User: Which surface does this antibody Fv cover on its target, 2-C-methyl-D-erythritol 4-phosphate cytidylyltransferase (IspD) from Wigglesworthia glossinidia brevipalpis?

Target: MINHPEIIVIFPAAGIGKRMGYKYPKQYIKIKNKTILEHSISLFIDKIYVKKILIAINKKDYWFNKLSILKNKKINIVIGGKSRTESVISALKFVSKVDWVLVHDAVRPCLHKNDLNKLLKVINISPFGAILAAPIYDTVKKSYGNFISHTIKRNKLWRALTPQLFNLKILINCLKIITSKGEIITDESSALEKCGYKLNLVHGRSDNIKITYPEDLNFANFFINNIKE

Starting Fv: VH: QVQLVQSGAEVKKPGSSVKVSCKASGGYFSDYAMHWVRQAPGQGLEWIGYIIPLFGTADYNQKFKDKATITADESTNTAYMELSSLRSEDTAVYYCARMSYRGMDYLFDYWGQGTLVTVSS VL: DIQMTQSPSTLSASVGDRVTITCSASSSISNMHWYQQKPGKAPKLLIYAASSLESGVPARFSGSGSGTEFTLTISSLQPDDFATYYCQQHNSYPYTFGQGTKVEVK

The two are predicted to dock like this:
Amino acid sequence: MINHPEIIVIFPAAGIGKRMGYKYPKQYIKIKNKTILEHSISLFIDKIYVKKILIAINKKDYWFNKLSILKNKKINIVIGGKSRTESVISALKFVSKVDWVLVHDAVRPCLHKNDLNKLLKVINISPFGAILAAPIYDTVKKSYGNFISHTIKRNKLWRALTPQLFNLKILINCLKIITSKGEIITDESSALEKCGYKLNLVHGRSDNIKITYPEDLNFANFFINNIKE
Amino acid sequence: QVQLVQSGAEVKKPGSSVKVSCKASGGYFSDYAMHWVRQAPGQGLEWIGYIIPLFGTADYNQKFKDKATITADESTNTAYMELSSLRSEDTAVYYCARMSYRGMDYLFDYWGQGTLVTVSS
Amino acid sequence: DIQMTQSPSTLSASVGDRVTITCSASSSISNMHWYQQKPGKAPKLLIYAASSLESGVPARFSGSGSGTEFTLTISSLQPDDFATYYCQQHNSYPYTFGQGTKVEVK
């Protein structure tokens, strides 16, 4: 009988580059001869407690099949949907025999092992789950059109990061409820919040960046070097 | 470079217990499985069990389930194996080995130097 | 439990000989490795995934096989190769080793 947690990791990667100014999905841009997607997955590949890695790709994805990572036994492809939520739900259909799921952005290639380990320790203290998060350092402004409406007090505000750790059954149920109401969410933790579950915040590093703009590639290149050391 | 350094040889009487240590350096400790393997004199290798220090959970070969207790201390990067109710047939060299992933497969690429446990009256 | 059986148990050979060691699994496996052990030393990984050489292992070592039958070959035995060789499966718990093959001076 296996006595350690077994975890399935889901990467929603069905997005298209047009929204972000790219002609193709940005997760396939290379840094140091590996795609951003491959960098984002690499930390999870060699963990004995990671049973399976599910990557939700676009049905018209022409780039994934060229990656050598496809040969890895832990890697499984699912066809994602039109939204992040639909892609995660599609992957969850293939999840069984585990109590815990991680959801990680396909474009966060700079995750540190210590942050992942801190997040996973929540399994010992919470029945629900947790997210990595970092404090907000800049002043936050609410807008109306092109004008400042007001300053939002940043005390107790956090940037939500990934990975996010969830109890499997709870995540499935909450996503079902949210989609039945037609709601759009930006991360999976908000589904549990709306269902009344209390998730832990785990203080993560600010350099766990999401590659969003071209300039982020320079930061990612630098940060990846420091992780690999 | 990952290095695994084990505690020194032990001489024990039947019925007693012994705790062997395995200190890791040169890499991460918490998220890798640390395994224990024994080798009785003139005999082959026999897998005992492992721990993942991050979760503090161990799993055992059924043969050793009532003999061995595997623990870990993340603050010192040290894994431990305690053998209870020692008998002469427990005399062996005990190795720790770190499980690594290579070529889409798990294997033992780093081994401790071994700890001889001798059980005699 | 998957039993691993090596043949022969002891092999006498001279420097320059071609040495072949076989390992049989009691059921089909995909995860098996070869280790070398010299007296007083810990085992050392030699070949992983049946046929891939570990870094620093001389090219005279090769591995082959699949399913239930696996072979370790030393194409031209050298003085440093007198040792005991173990096969191991990582296919399922409990992980098991072959009983070993001692390669000794003829």

Advisor: It covers the N-terminus and neighboring helices and loops, where hydrophobic side chains lie among lysines. All structures and binding outcomes here are computed predictions, not assay measurements. Binder residues carry H: or L: for heavy or light chain, and target residues have no prefix. Numbering is sequential along each chain.

User: I'd welcome your opinion on whether H:L54Q, in CDR-H2, pushes affinity up or down.

Advisor: Far down, by prediction. The leucine rests against Y49, N117, L120 and K121, whereas the glutamine variant has no reliable pose. A polar amide probably suits this largely greasy patch poorly. The start remains the running best.

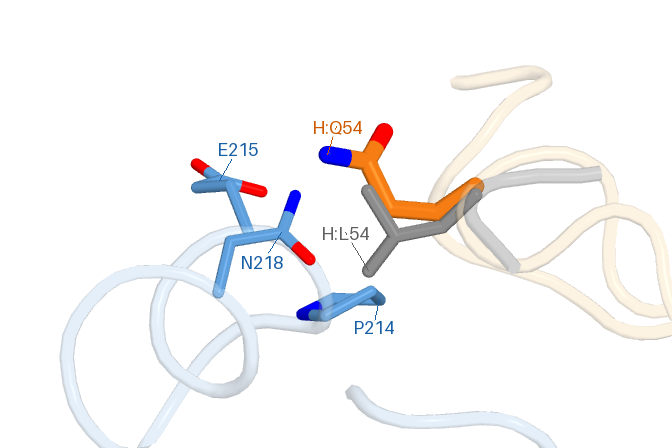
H:L54Q near P214, E215 and N218, with the old binder overlaid on the new pose (old side chain gray, new orange, target residues blue). Here and below, any dashes link polar atoms that lie close in one sampled model; the text goes by what most predictions agree on, which may be fewer bonds.

User: Is L:Y93L, in CDR-L3, a neutral change as far as binding goes?

Advisor: Yes, it is predicted to be neutral. Tyrosine touches I2, and leucine touches M1 instead, apparently trading one hydrophobic contact for another. The tyrosine stays.

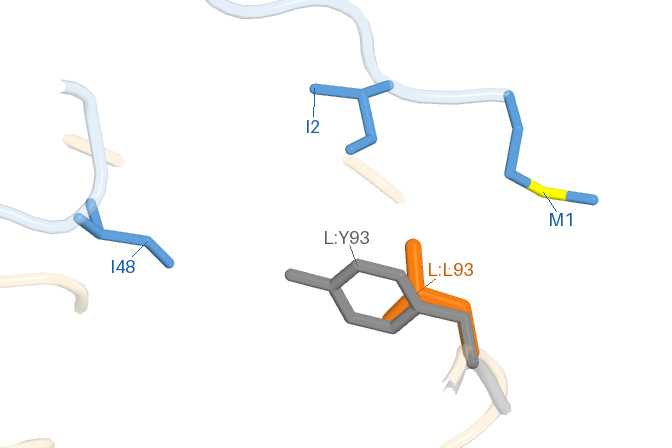
L:Y93L with the target's M1, I2 and I48.

User: Does the H:M104W variant, altered in CDR-H3, outperform the running best at binding?

Advisor: Yes, it outperforms in the predictions and becomes the running best. Methionine lies against K71 and N72, while tryptophan at this step contacts only N72. Its broad, rigid ring may cover the surface better, but the contacts alone don't explain the gain.

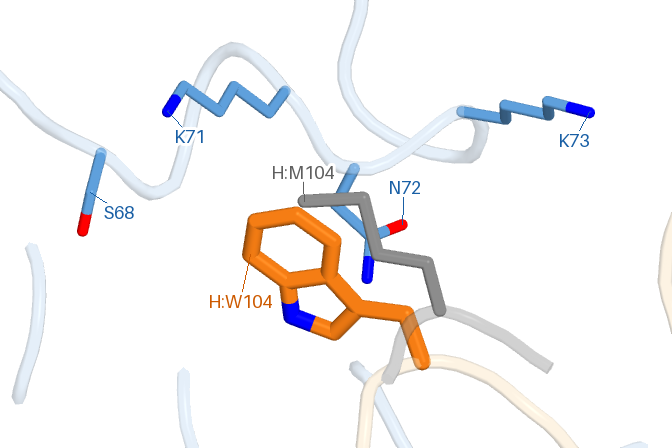
H:M104W with S68, K71, N72 and K73.

User: Does H:M99W, also in CDR-H3, make this a better binder?

Advisor: No, a far worse one is predicted, so methionine stays. Both side chains pack against I48, but H:I52 loses Y49, H:D31 loses N117, and H:Y32 loses its hydrogen bond to K113. Despite new contacts elsewhere, the bulky ring may be nudging the loops out of place.

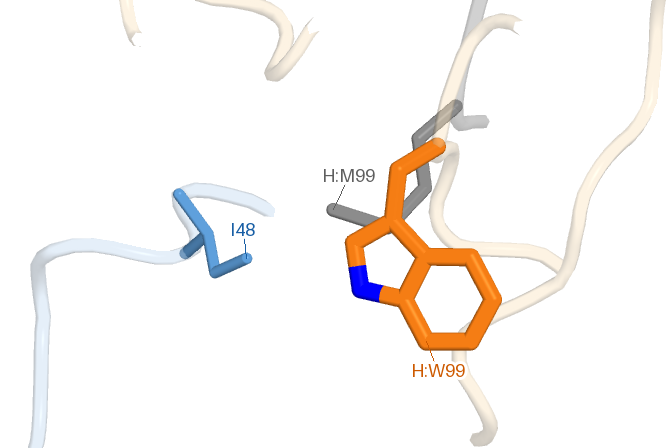
H:M99W beside I48.

User: Assess whether H:F55H, in CDR-H2, damages binding to the target.

Advisor: It does; predicted binding suffers badly, and the swap is dropped. Phenylalanine nestles among P5, Y49 and L120, while with histidine the binder cannot be placed confidently. The smaller, more polar ring is probably a poor match for these hydrophobic neighbors.

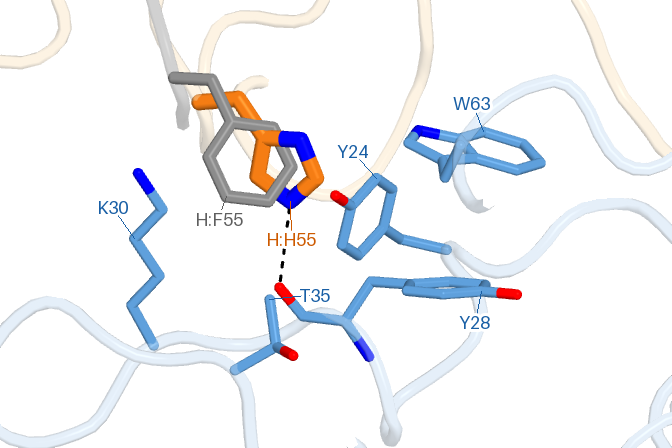
H:F55H near Y24, Y28, K30, T35 and W63, with the old binder overlaid on the new pose.

User: Would the H:M99K variant bind more weakly than the running best, or more strongly?

Advisor: Much more weakly, the predictions suggest. Methionine's contact with I48 gives way to an uncertain pose, perhaps because burying a positive charge beside an isoleucine is costly. The running best is unchanged.

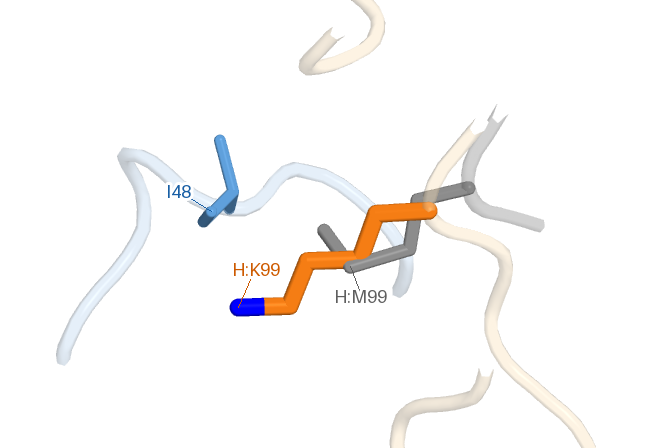
H:M99K with I48.

User: Does H:M99Q push affinity up or down?

Advisor: Slightly up, as computed, and the swap is carried forward. Glutamine only grazes I48, so tighter packing isn't the explanation. Taken with tryptophan and lysine, it suggests that this position prefers an uncharged side chain of roughly methionine's size.

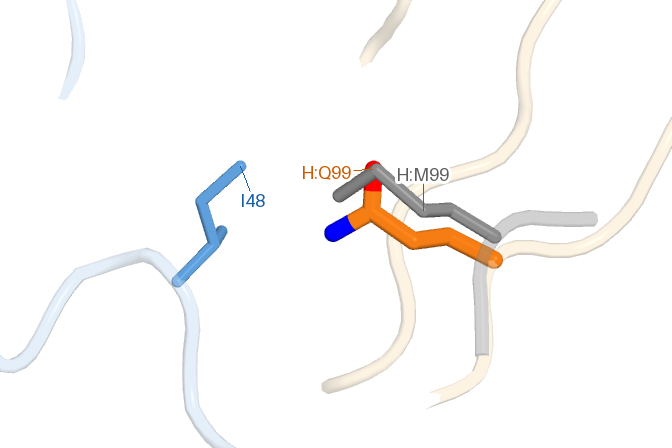
H:M99Q with I48.

User: Is H:D59H, in CDR-H2, neutral for binding?

Advisor: Yes, neutral as modelled, so aspartate stays. It contacts I2 and N3 and hydrogen-bonds to the N3 backbone. Histidine contacts M1 and I2 and bonds to the M1 backbone, which looks like an equivalent hold on the N-terminus.

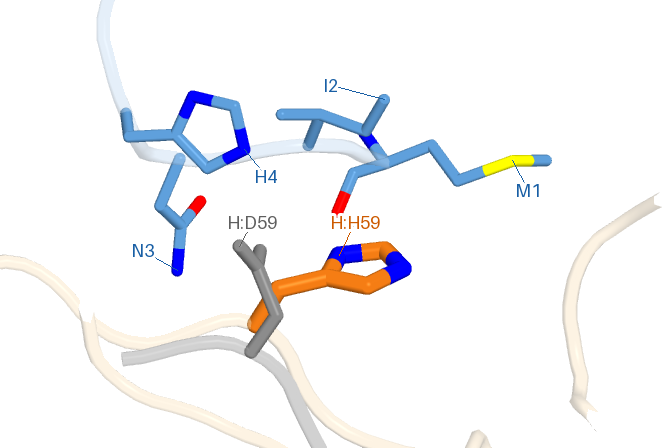
H:D59H with the target's M1, I2, N3 and H4.

User: Does H:D105G, in CDR-H3, outperform the running best?

Advisor: No, they are predicted to perform alike, and the swap isn't kept. Neither residue makes a lasting target contact. Elsewhere, H:D31 gains a salt bridge with K113 while H:W104 loses N72, changes that may offset each other.

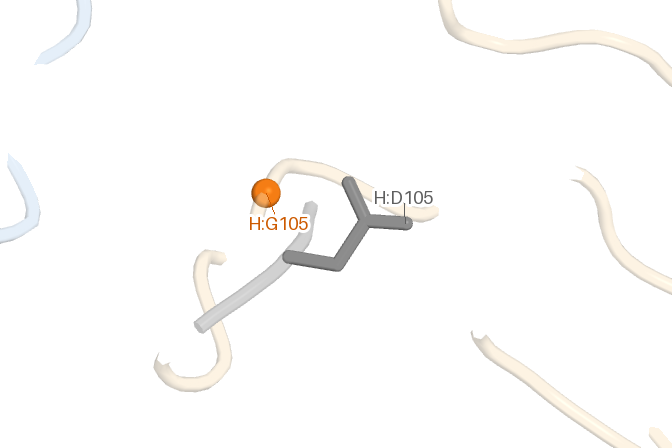
H:D105G, with no target residue close enough to draw.

User: Does H:D105S make this a better binder?

Advisor: No, its expected binding is about the same. Serine, like aspartate, finds no steady partner, probably because both are short. H:D31 again pairs with K113, and H:Y28 hydrogen-bonds to E229, without evident benefit. Aspartate stays at this step.

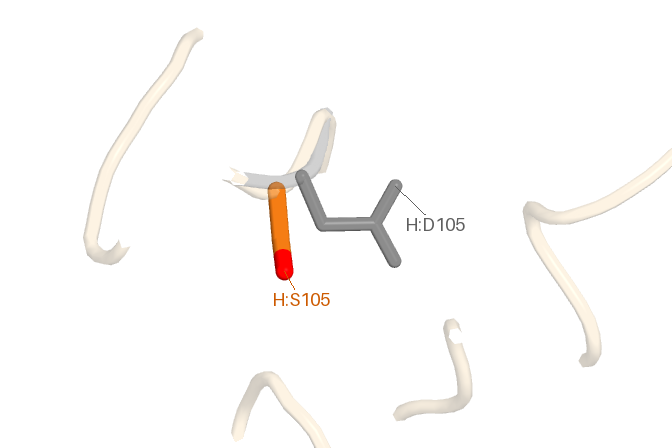
H:D105S, with no target residue within drawing range.

User: Assess whether H:D105E damages binding.

Advisor: It doesn't; predicted binding improves, making this the running best. Glutamate forms a salt bridge with K73 that aspartate lacks, plausibly because the extra methylene brings its charge within reach. The H:D31 bridge to K113 appears too, but it also accompanies glycine and serine, so it is a less likely cause.

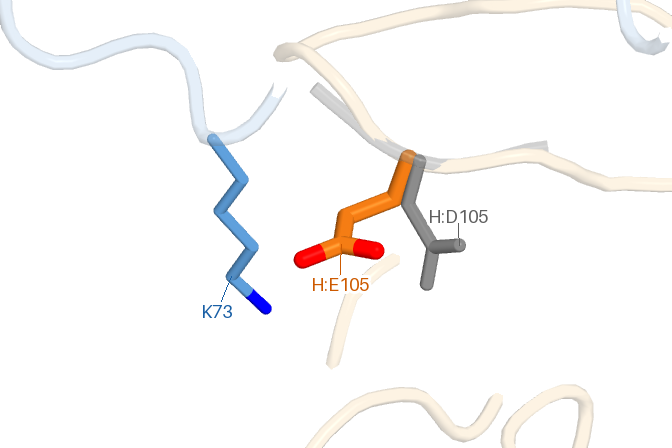
H:D105E with K73.

User: Would the H:F55W variant bind more weakly than the running best, or more strongly?

Advisor: Probably neither; the predictions are roughly equal. Tryptophan keeps P5, Y49 and L120, adds H4, I7 and I123, and hydrogen-bonds to the L120 backbone. However, H:L54 loses Y49 and H:D31 loses K113. The patch seems to accept a larger hydrophobic ring without rewarding it, and phenylalanine stays.

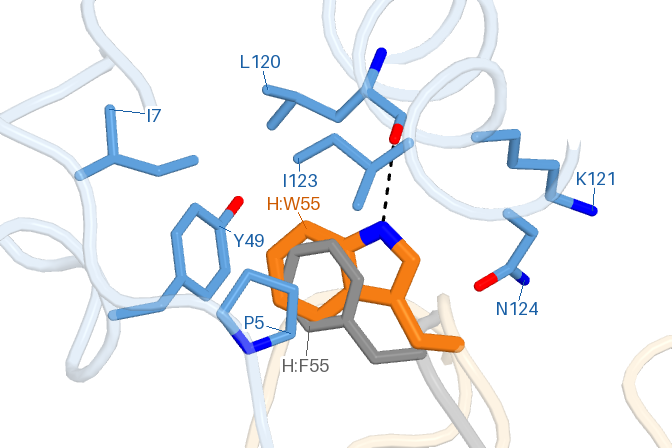
H:F55W among P5, I7, Y49, L120 and I123.

User: In your opinion, does H:Y50I, in CDR-H2, push affinity up or down?

Advisor: Neither direction, going by the predictions, so tyrosine is retained. It packs against and hydrogen-bonds to the target's H4, whereas isoleucine merely brushes I48. The salt bridges to K73 and K113 also disappear. New contacts, from H:Y28 to N114 and from H:F55 to I123, may compensate, though that is uncertain.

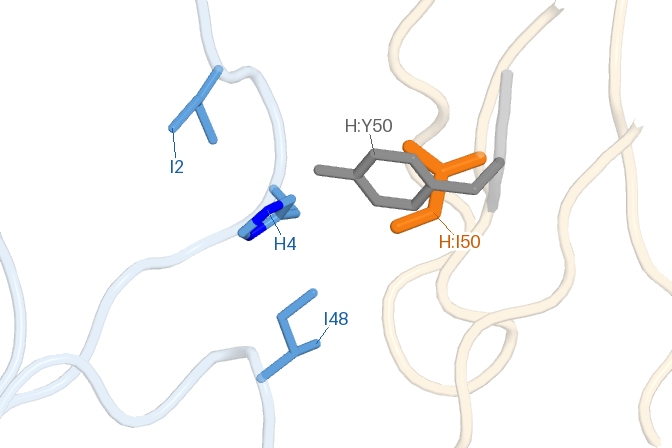
H:Y50I with the target's I2, H4 and I48.

User: Is H:W104H a neutral change for binding?

Advisor: Yes, it is computed to be neutral, and tryptophan stays. In the running best, its ring now spans S68, I69, K71 and N72. Histidine touches only N72 but hydrogen-bonds to it, which may make up for its smaller area on this fairly polar surface.

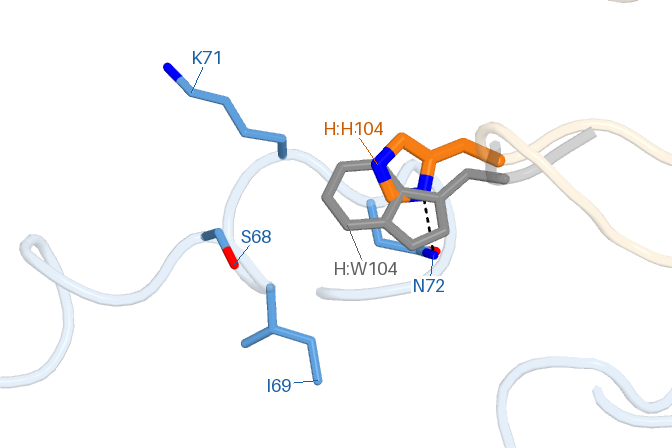
H:W104H with S68, I69, K71 and N72.

User: Which design ranks best overall?

Advisor: The one carrying H:M99Q+H:M104W+H:D105E. It is predicted to bind far better than the start, with moderate confidence in the modelled interface.

Its sequence: VH: QVQLVQSGAEVKKPGSSVKVSCKASGGYFSDYAMHWVRQAPGQGLEWIGYIIPLFGTADYNQKFKDKATITADESTNTAYMELSSLRSEDTAVYYCARQSYRGWEYLFDYWGQGTLVTVSS VL: DIQMTQSPSTLSASVGDRVTITCSASSSISNMHWYQQKPGKAPKLLIYAASSLESGVPARFSGSGSGTEFTLTISSLQPDDFATYYCQQHNSYPYTFGQGTKVEVK

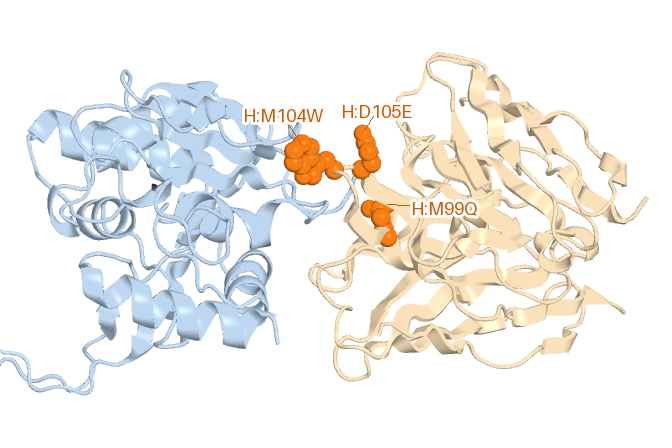
The whole final complex, with the target pale blue, the binder pale orange and the H:M99Q+H:M104W+H:D105E side chains as orange spheres.

User: What does this target want from a binder?

Advisor: The predictions favor hydrophobic side chains against the patch around Y49 and L120: leucine at H:54, and phenylalanine or tryptophan at H:55. In CDR-H3, they favor a slim, uncharged residue at H:99 beside I48, a ring such as tryptophan or histidine at H:104 against N72, and glutamate at H:105, long enough to reach K73.

The swaps at H:50, H:59 and L:93, around the target's N-terminus, make little predicted difference. H:D31 and H:E74 pair with target lysines, and H:Y101 and H:Y106 supply packing and hydrogen bonds, but no step tests their importance.

The predictions argue against polar replacements at H:54 and H:55, and against bulk or positive charge at H:99. They also caution against judging a swap by its own contacts alone, since gains there can come with losses elsewhere.